The target is a bacterial ChsH2 C-terminal OB-fold domain-containing protein.

Target sequence: MPEDFDRADCFTVEGKMALPYTYFAGKVGSRFITTLRDQKKILGVKCKTCNKVFVPPRQTCALCMEDVRENWVELKNEGEVTNYTVVRYDDRHLPRKAPFILAMVKLAGADTPMVHILEGIRPEKVKIGLKVKPVFAKEPTNTILDIDHFEPL

Starting minibinder sequence: GPEEKLEAALNYLDRQLEKKGVDEEEREKLKDKFKKIAEEFYQEFGFDDDDQFDQMLSLLIAFFLN

Co-folded model of the target and the binder:
Amino acid sequence: MPEDFDRADCFTVEGKMALPYTYFAGKVGSRFITTLRDQKKILGVKCKTCNKVFVPPRQTCALCMEDVRENWVELKNEGEVTNYTVVRYDDRHLPRKAPFILAMVKLAGADTPMVHILEGIRPEKVKIGLKVKPVFAKEPTNTILDIDHFEPL
Amino acid sequence: GPEEKLEAALNYLDRQLEKKGVDEEEREKLKDKFKKIAEEFYQEFGFDDDDQFDQMLSLLIAFFLN
């Protein structure tokens, strides 16, 4: 399901499209975001060689360097905290008042964590292994913020 | 590496802000602030994998364009 929002503002050099910011750009990012937005499902990609599941999805396996962009899998809407930090300063561009928690969350079935906001728990109570679930945005943002945050199960 | 990923994120942010009608002077201020916050997150969080840094940059872009 190709989308064009990853190509906006790209330029061409010798007939090749220069890559924009890549993480949520391209066909891989488009499918990830539109599925998240429209179906409240979190997709990853599975490497057929090493069987690792990457979430968010990526174009190449980090271990095998093989193209993995077409081997989609759906992840469960539950996971655990594998790392975190507490942001202790305010900025008008940050969507939460300090202190807030930025966590790495490994969804069940994934081999890589996602980075996102963790809410519903005081910073001093967060620990590695905390079980969490995504809370999806009520209004579409067309970004990773279509997961609004993670919170304890 | 992380410097290259940050530069790509800044270029993307710049293009999106320009589409929103943000003038060049304000875009430069926003990019400087973005860069500072991204570098602080990198230092504090200690991302072990360039992929995780890309995820953080994508999240921060979403914050700035919100």

Every structure and every change in binding described here is a prediction, not a measurement.

The binder's Phe47 sits in a loop, against target Met104. What does F47Y do?

Predicted binding is essentially unchanged, so the starting design remains the incumbent, the best design so far. Tyr47 keeps no steady hold on the target, which suggests the original contact contributes little.

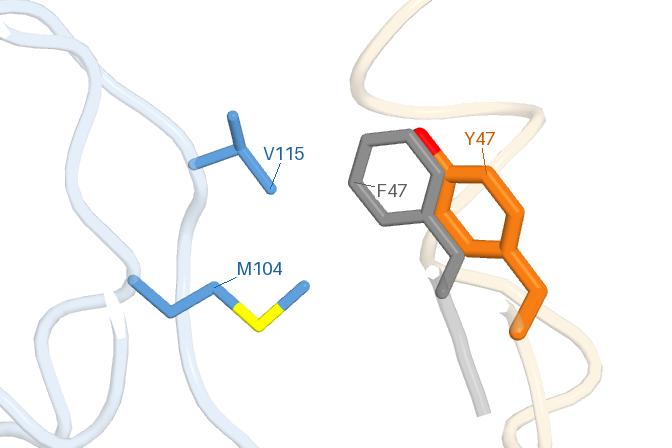
F47Y near target Met104 and Val115, with the old side chain gray, the new one orange and target residues blue. These views use one predicted model apiece and draw its polar contacts as dashes; only those that persist from model to model count as bonds in the text.

In helix 3, binder Phe63 nestles among target Leu94, Pro95, Ile117 and Leu145. How does F63Q fare?

The mutation is computed to be neutral. Gln63 retains Leu94 and Pro95 but lets go of Ile117 and Leu145. Small contacts come and go elsewhere, and they do not explain why a polar residue is tolerated in so hydrophobic a spot.

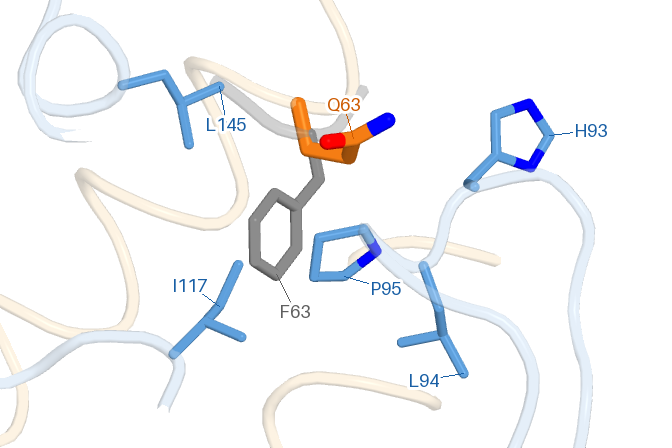
F63Q with target Leu94, Pro95, Ile117 and Leu145.

Binder Ile37 touches target Tyr89, Phe45 lies across the strand residues Asn83 to Thr85 and Leu102 to Met104, and Gln52 meets Met104 and Pro113. What follows from I37D/F45W/Q52F?

This variant is expected to be a far weaker binder. It docks differently, with Trp45 on target Pro56, Phe52 on Tyr23 and Asp37 without a lasting partner. Added bulk and a charge in place of a hydrophobic group may disrupt the original fit, but no single mutation can be blamed.

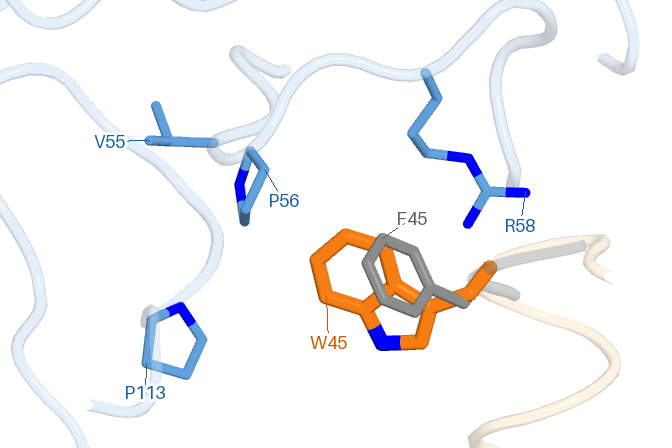
F45W near target Val55, Pro56 and Arg58, with the old binder overlaid on the new pose.

Asp51, in the binder's helix 3, forms a salt bridge with target Arg58. What is the effect of D51E?

Binding is predicted to stay about the same. Glu51 preserves the bridge and adds a hydrogen bond to target Tyr23, apparently for little net gain.

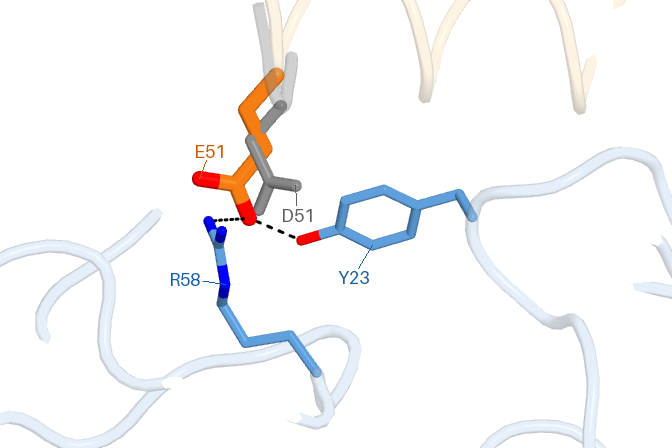
D51E with target Tyr23 and Arg58.

Phe45, in the binder's helix 2, covers the target strands around Tyr84 and Leu102. How does F45Y, which adds a hydroxyl, compare?

It is predicted to weaken binding. Tyr45 touches only Asn83 and Met104 of the old patch. Binder Gln55 also loses its hydrogen bond to the backbone of target Pro113, and binder Phe63 leaves Leu94. The longer, polar-tipped ring probably cannot settle where phenylalanine does.

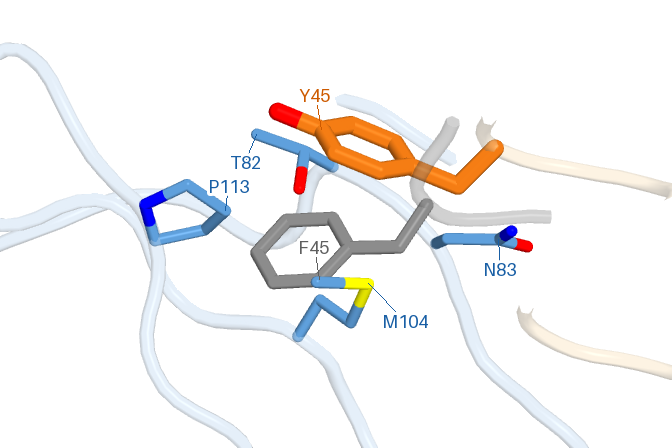
F45Y near target Asn83 and Met104, with the old binder overlaid on the new pose.

Binder Ser58, in helix 3, only grazes target Tyr21, Tyr23 and Ile144. What comes of S58A?

The variant is expected to bind much like the incumbent. Ala58 rests against target Phe24, and exchanging one small side chain for another here seems to matter little.

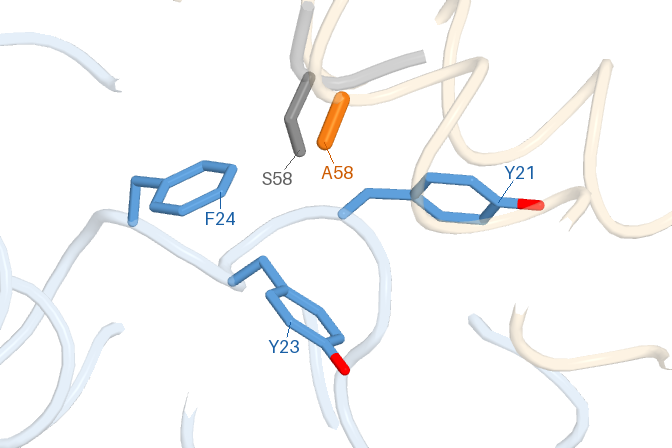
S58A with target Tyr21, Tyr23 and Phe24.

Glu44, in the binder's helix 2, brushes target Thr85. What happens with E44F?

The computed effect is negligible. Phe44 does lean on Thr85, but a small polar residue may offer a ring too little surface to be useful.

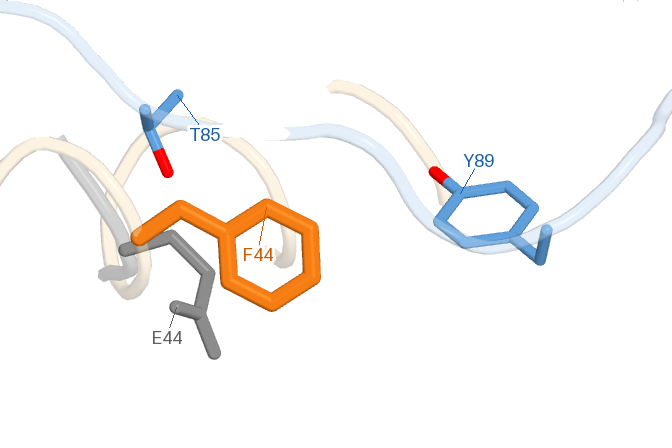
E44F with target Thr85 and Tyr89.

Over in helix 1, binder Arg15 is only just in reach of the target's Ala8. How does R15F turn out?

Predicted binding holds level. Phe15 finds no consistent partner, as suits a position on the fringe of the interface.

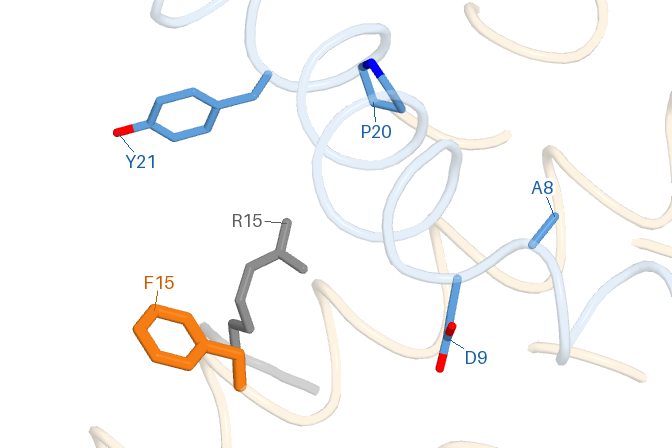
R15F near target Ala8, Pro20 and Tyr21.

Binder Arg15 is peripheral, Lys33 makes a salt bridge with target Asp91, and Phe45 covers the strand patch. What does R15K/K33R/F45R do?

The combination is predicted to destabilize the complex. Lys15 stays clear of the target and Arg33 maintains the bridge. Arg45 touches Tyr84 and Thr85 and hydrogen bonds to the Tyr84 backbone, but abandons Leu102 to Met104. That lost hydrophobic packing is the likeliest cause, although R15K, K33R and F45R are not tested separately.

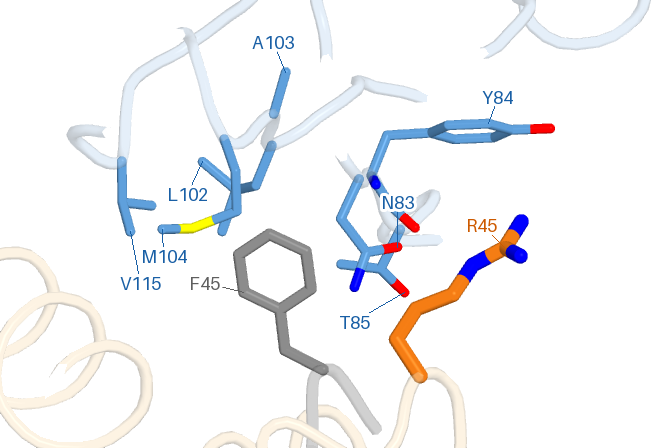
F45R with target Tyr84, Thr85, Leu102 and Met104.

On the binder, Ala9 touches target Tyr21, Phe41 sits on Val87 and Leu102, and Asp54 meets Tyr23. What is predicted for A9G/F41Y/D54N?

The variant is expected to be a weaker binder. Tyr41 keeps the old ring's partners, while Asn54 shifts to target Phe5 and Gly9 merely skims it. Binder Phe45 gains a backbone hydrogen bond to target Asn83. A glycine loosening helix 1, a hydroxyl in hydrophobic surroundings or the lost Tyr23 contact could each contribute.

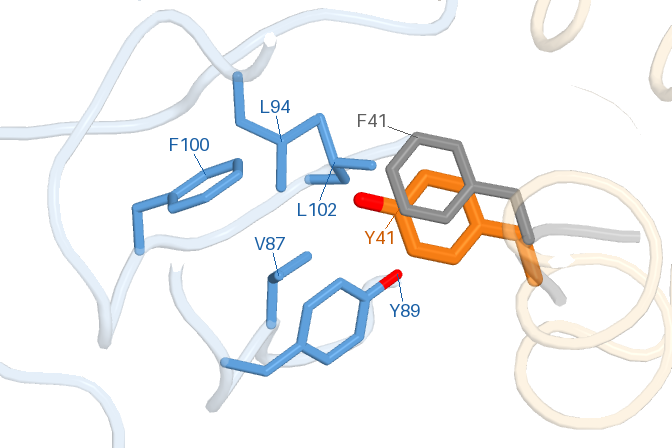
F41Y with target Val87, Tyr89 and Leu102.

Binder Tyr12 and Ile61 both touch target Tyr21, and Asp51 pairs with Arg58. Where does Y12I/D51Y/I61M land?

It is computed to be roughly neutral. Ile12 still reaches Tyr21, Met61 does not, and binder Gln55 loses its packing against target Val115. Tyr51 gives up the salt bridge but lies against Pro56 and Arg58 and hydrogen bonds to the Pro56 backbone, which may compensate.

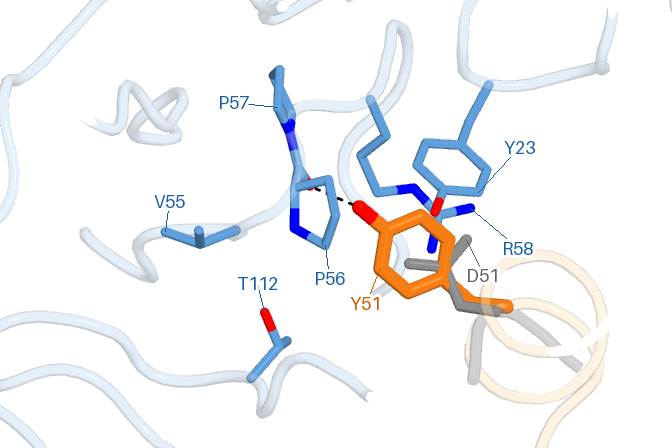
D51Y with target Tyr23, Pro56 and Arg58.

Binder Phe45 spans target Asn83 to Thr85 and Leu102 to Met104. What if F45M puts a flexible chain in place of its ring?

This variant is predicted to bind more tightly and becomes the incumbent. Met45 keeps the whole patch, and its backbone hydrogen bonds to target Asn83. A slim, nonpolar side chain can probably adapt to these strands better than a rigid ring or a charged chain.

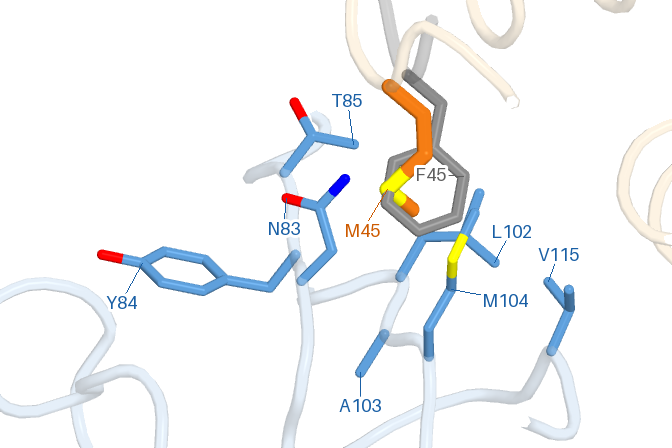
F45M with target Asn83, Tyr84, Thr85, Leu102, Ala103 and Met104.

One turn along helix 2, binder Phe41 presses on target Val87 and Leu102. What does F41N do to the incumbent?

It is predicted to weaken binding greatly. Asn41 touches only Thr85. Binder Met56 picks up target Val115, but Ile37, Glu40 and Met45 lose packing against target Asp91, Tyr89 and Leu102, respectively. The large hydrophobic ring appears to seat this whole stretch of helix, which a small amide cannot do.

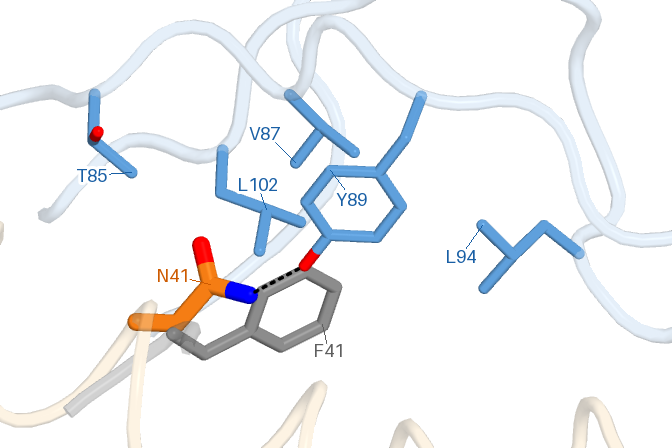
F41N with target Thr85, Val87 and Leu102.

In the incumbent, binder Ser58 hydrogen bonds to the backbone of target Tyr23 and touches Phe24. How does S58M compare?

No real change in binding is predicted. Met58 lies against Tyr21 and Phe24, and binder Tyr12, Asp54 and Ala62 make new contacts. The extra packing may simply offset the missing hydrogen bond.

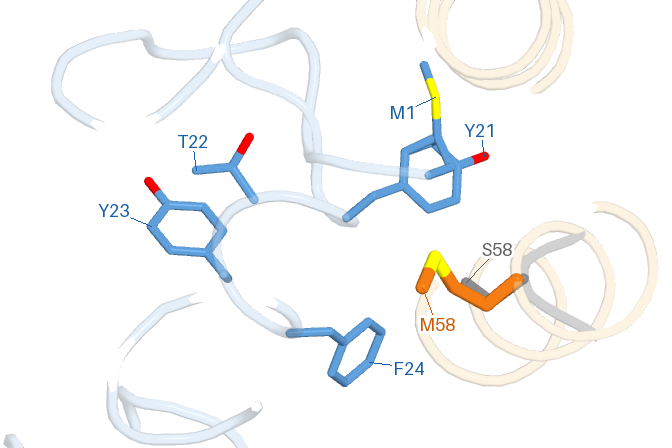
S58M with target Tyr21, Tyr23 and Phe24.

Binder Phe41 rests on target Val87 and Leu102, Leu60 grazes Leu94, and Ala62 touches Leu145. What is the result of F41M/L60F/A62G?

The set is computed to be unfavorable. Met41 contacts Val87 and Tyr89, Phe60 reaches Leu94 and Leu102, and Gly62 loses Leu145. As with F41N, binder Ile37 and Met45 slip from target Asp91 and Leu102. The resemblance suggests that the ring at 41 is missed, though the other mutations, especially a glycine within helix 3, may share the cost.

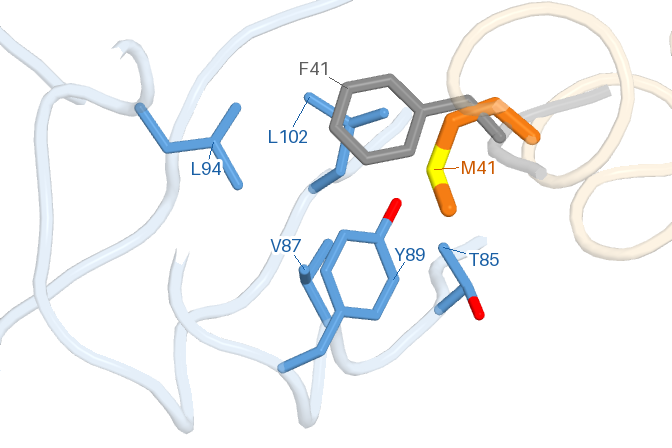
F41M with target Val87, Tyr89 and Leu102.

Binder Glu26 forms a salt bridge with target Arg92, Asp54 hydrogen bonds to Tyr21 and touches Tyr23, and Leu57 skims Tyr21. What about E26Q/D54F/L57V?

The complex is predicted to be about as stable as before. Gln26 and Phe54 make only glancing contacts, Val57 makes no steady one, and binder Ser58 leaves target Phe24. These interactions therefore look dispensable.

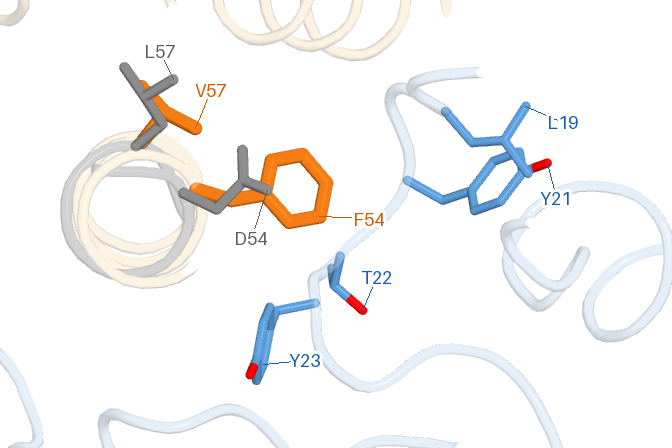
D54F and L57V near target Leu19, Tyr21 and Tyr23.

Lys29, in the binder's helix 2, has no regular contact with the target. What does the charge reversal K29E do?

It is predicted to strengthen binding, and it joins F45M in the incumbent. Glu29 has no steady partner either. Binder Tyr12 gains target Pro20, while the bridge from binder Glu26 to target Arg92 disappears. The contacts do not account for the gain, though a longer-range attraction to Arg92 is possible.

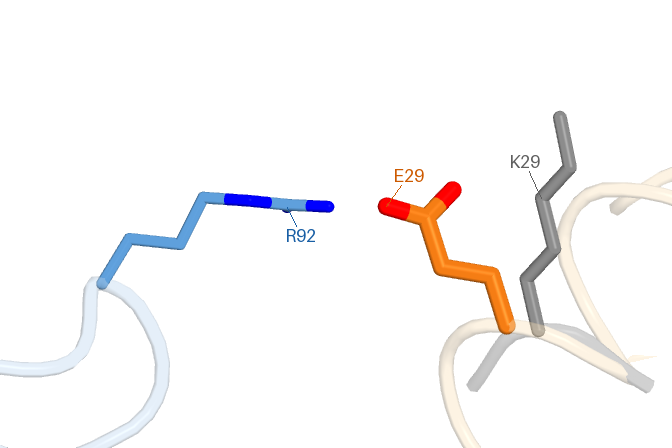
K29E with target Arg92.

Binder Leu30 touches target His93, Glu40 hydrogen bonds to Tyr89, and Gln52 lies against Met104 and Pro113. How does L30M/E40H/Q52T fare?

The variant is expected to be a stronger binder and takes over as incumbent. Met30 and His40 preserve their predecessors' contacts, and Thr52 adds Val115 to its own. Binder Phe47 also reaches Val115 and Glu26 regains Arg92, while Asp51 loses a hydrogen bond to Tyr23. Closer packing around Val115 is a plausible explanation, but the credit belongs to the mutations jointly.

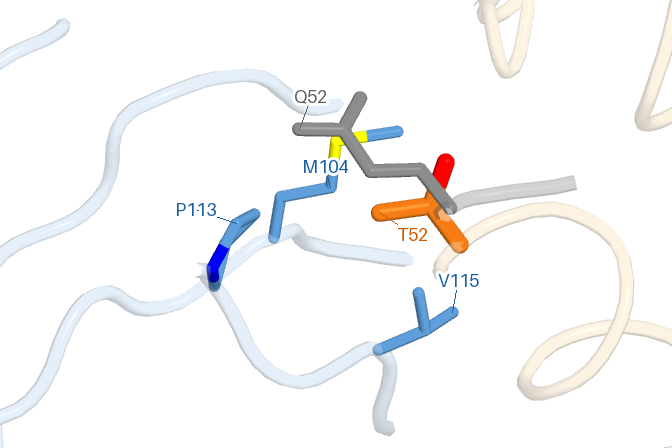
Q52T with target Met104, Pro113 and Val115.

In helix 3, binder Phe64 lies against target His93. What follows from F64G?

The mutation is predicted to destabilize the complex. Gly64 scarcely reaches His93, so the loss probably reflects the missing ring, perhaps along with fraying of the helix end.

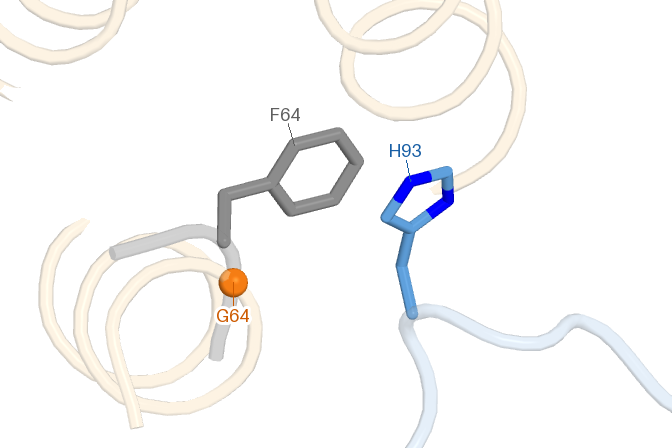
F64G with target His93.

The best design overall carries K29E/L30M/E40H/F45M/Q52T. It is predicted to bind far more tightly than the starting design, with a confidently modelled interface.

Final sequence: GPEEKLEAALNYLDRQLEKKGVDEEEREEMKDKFKKIAEHFYQEMGFDDDDTFDQMLSLLIAFFLN

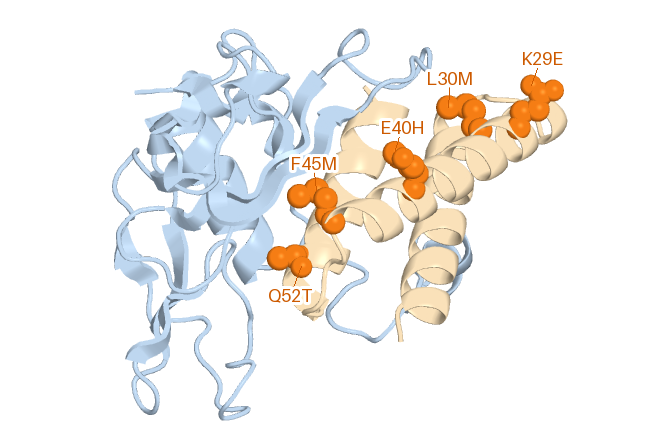
The final complex, with the target pale blue, the binder pale orange and side chains that differ from the start as orange spheres.

The predictions favor a binder that lays well-fitted hydrophobic side chains on the target's strands. Position 41 does best with phenylalanine against Val87 and Leu102, and position 45 with methionine across Asn83 to Thr85 and Leu102 to Met104. Phenylalanine at 64, against His93, is also worth keeping. Glutamate is preferred to lysine at 29, and Met30, His40 and Thr52 are favored as a group. Binder Gln55, which hydrogen bonds to the backbone of target Pro113 and Val115, and Leu59, on Val115 and His116, sit in the interface but are untested.

Binder positions 15, 44, 47, 51, 58 and even 63 tolerate the substitutions tried, and an extra contact there does not by itself improve predicted binding. The changes to avoid are a small polar residue at 41, tyrosine at 45 and glycine at 64. Tryptophan or arginine at 45, tyrosine or methionine at 41, and other glycines within the helices are also suspect, though they appear only alongside other mutations.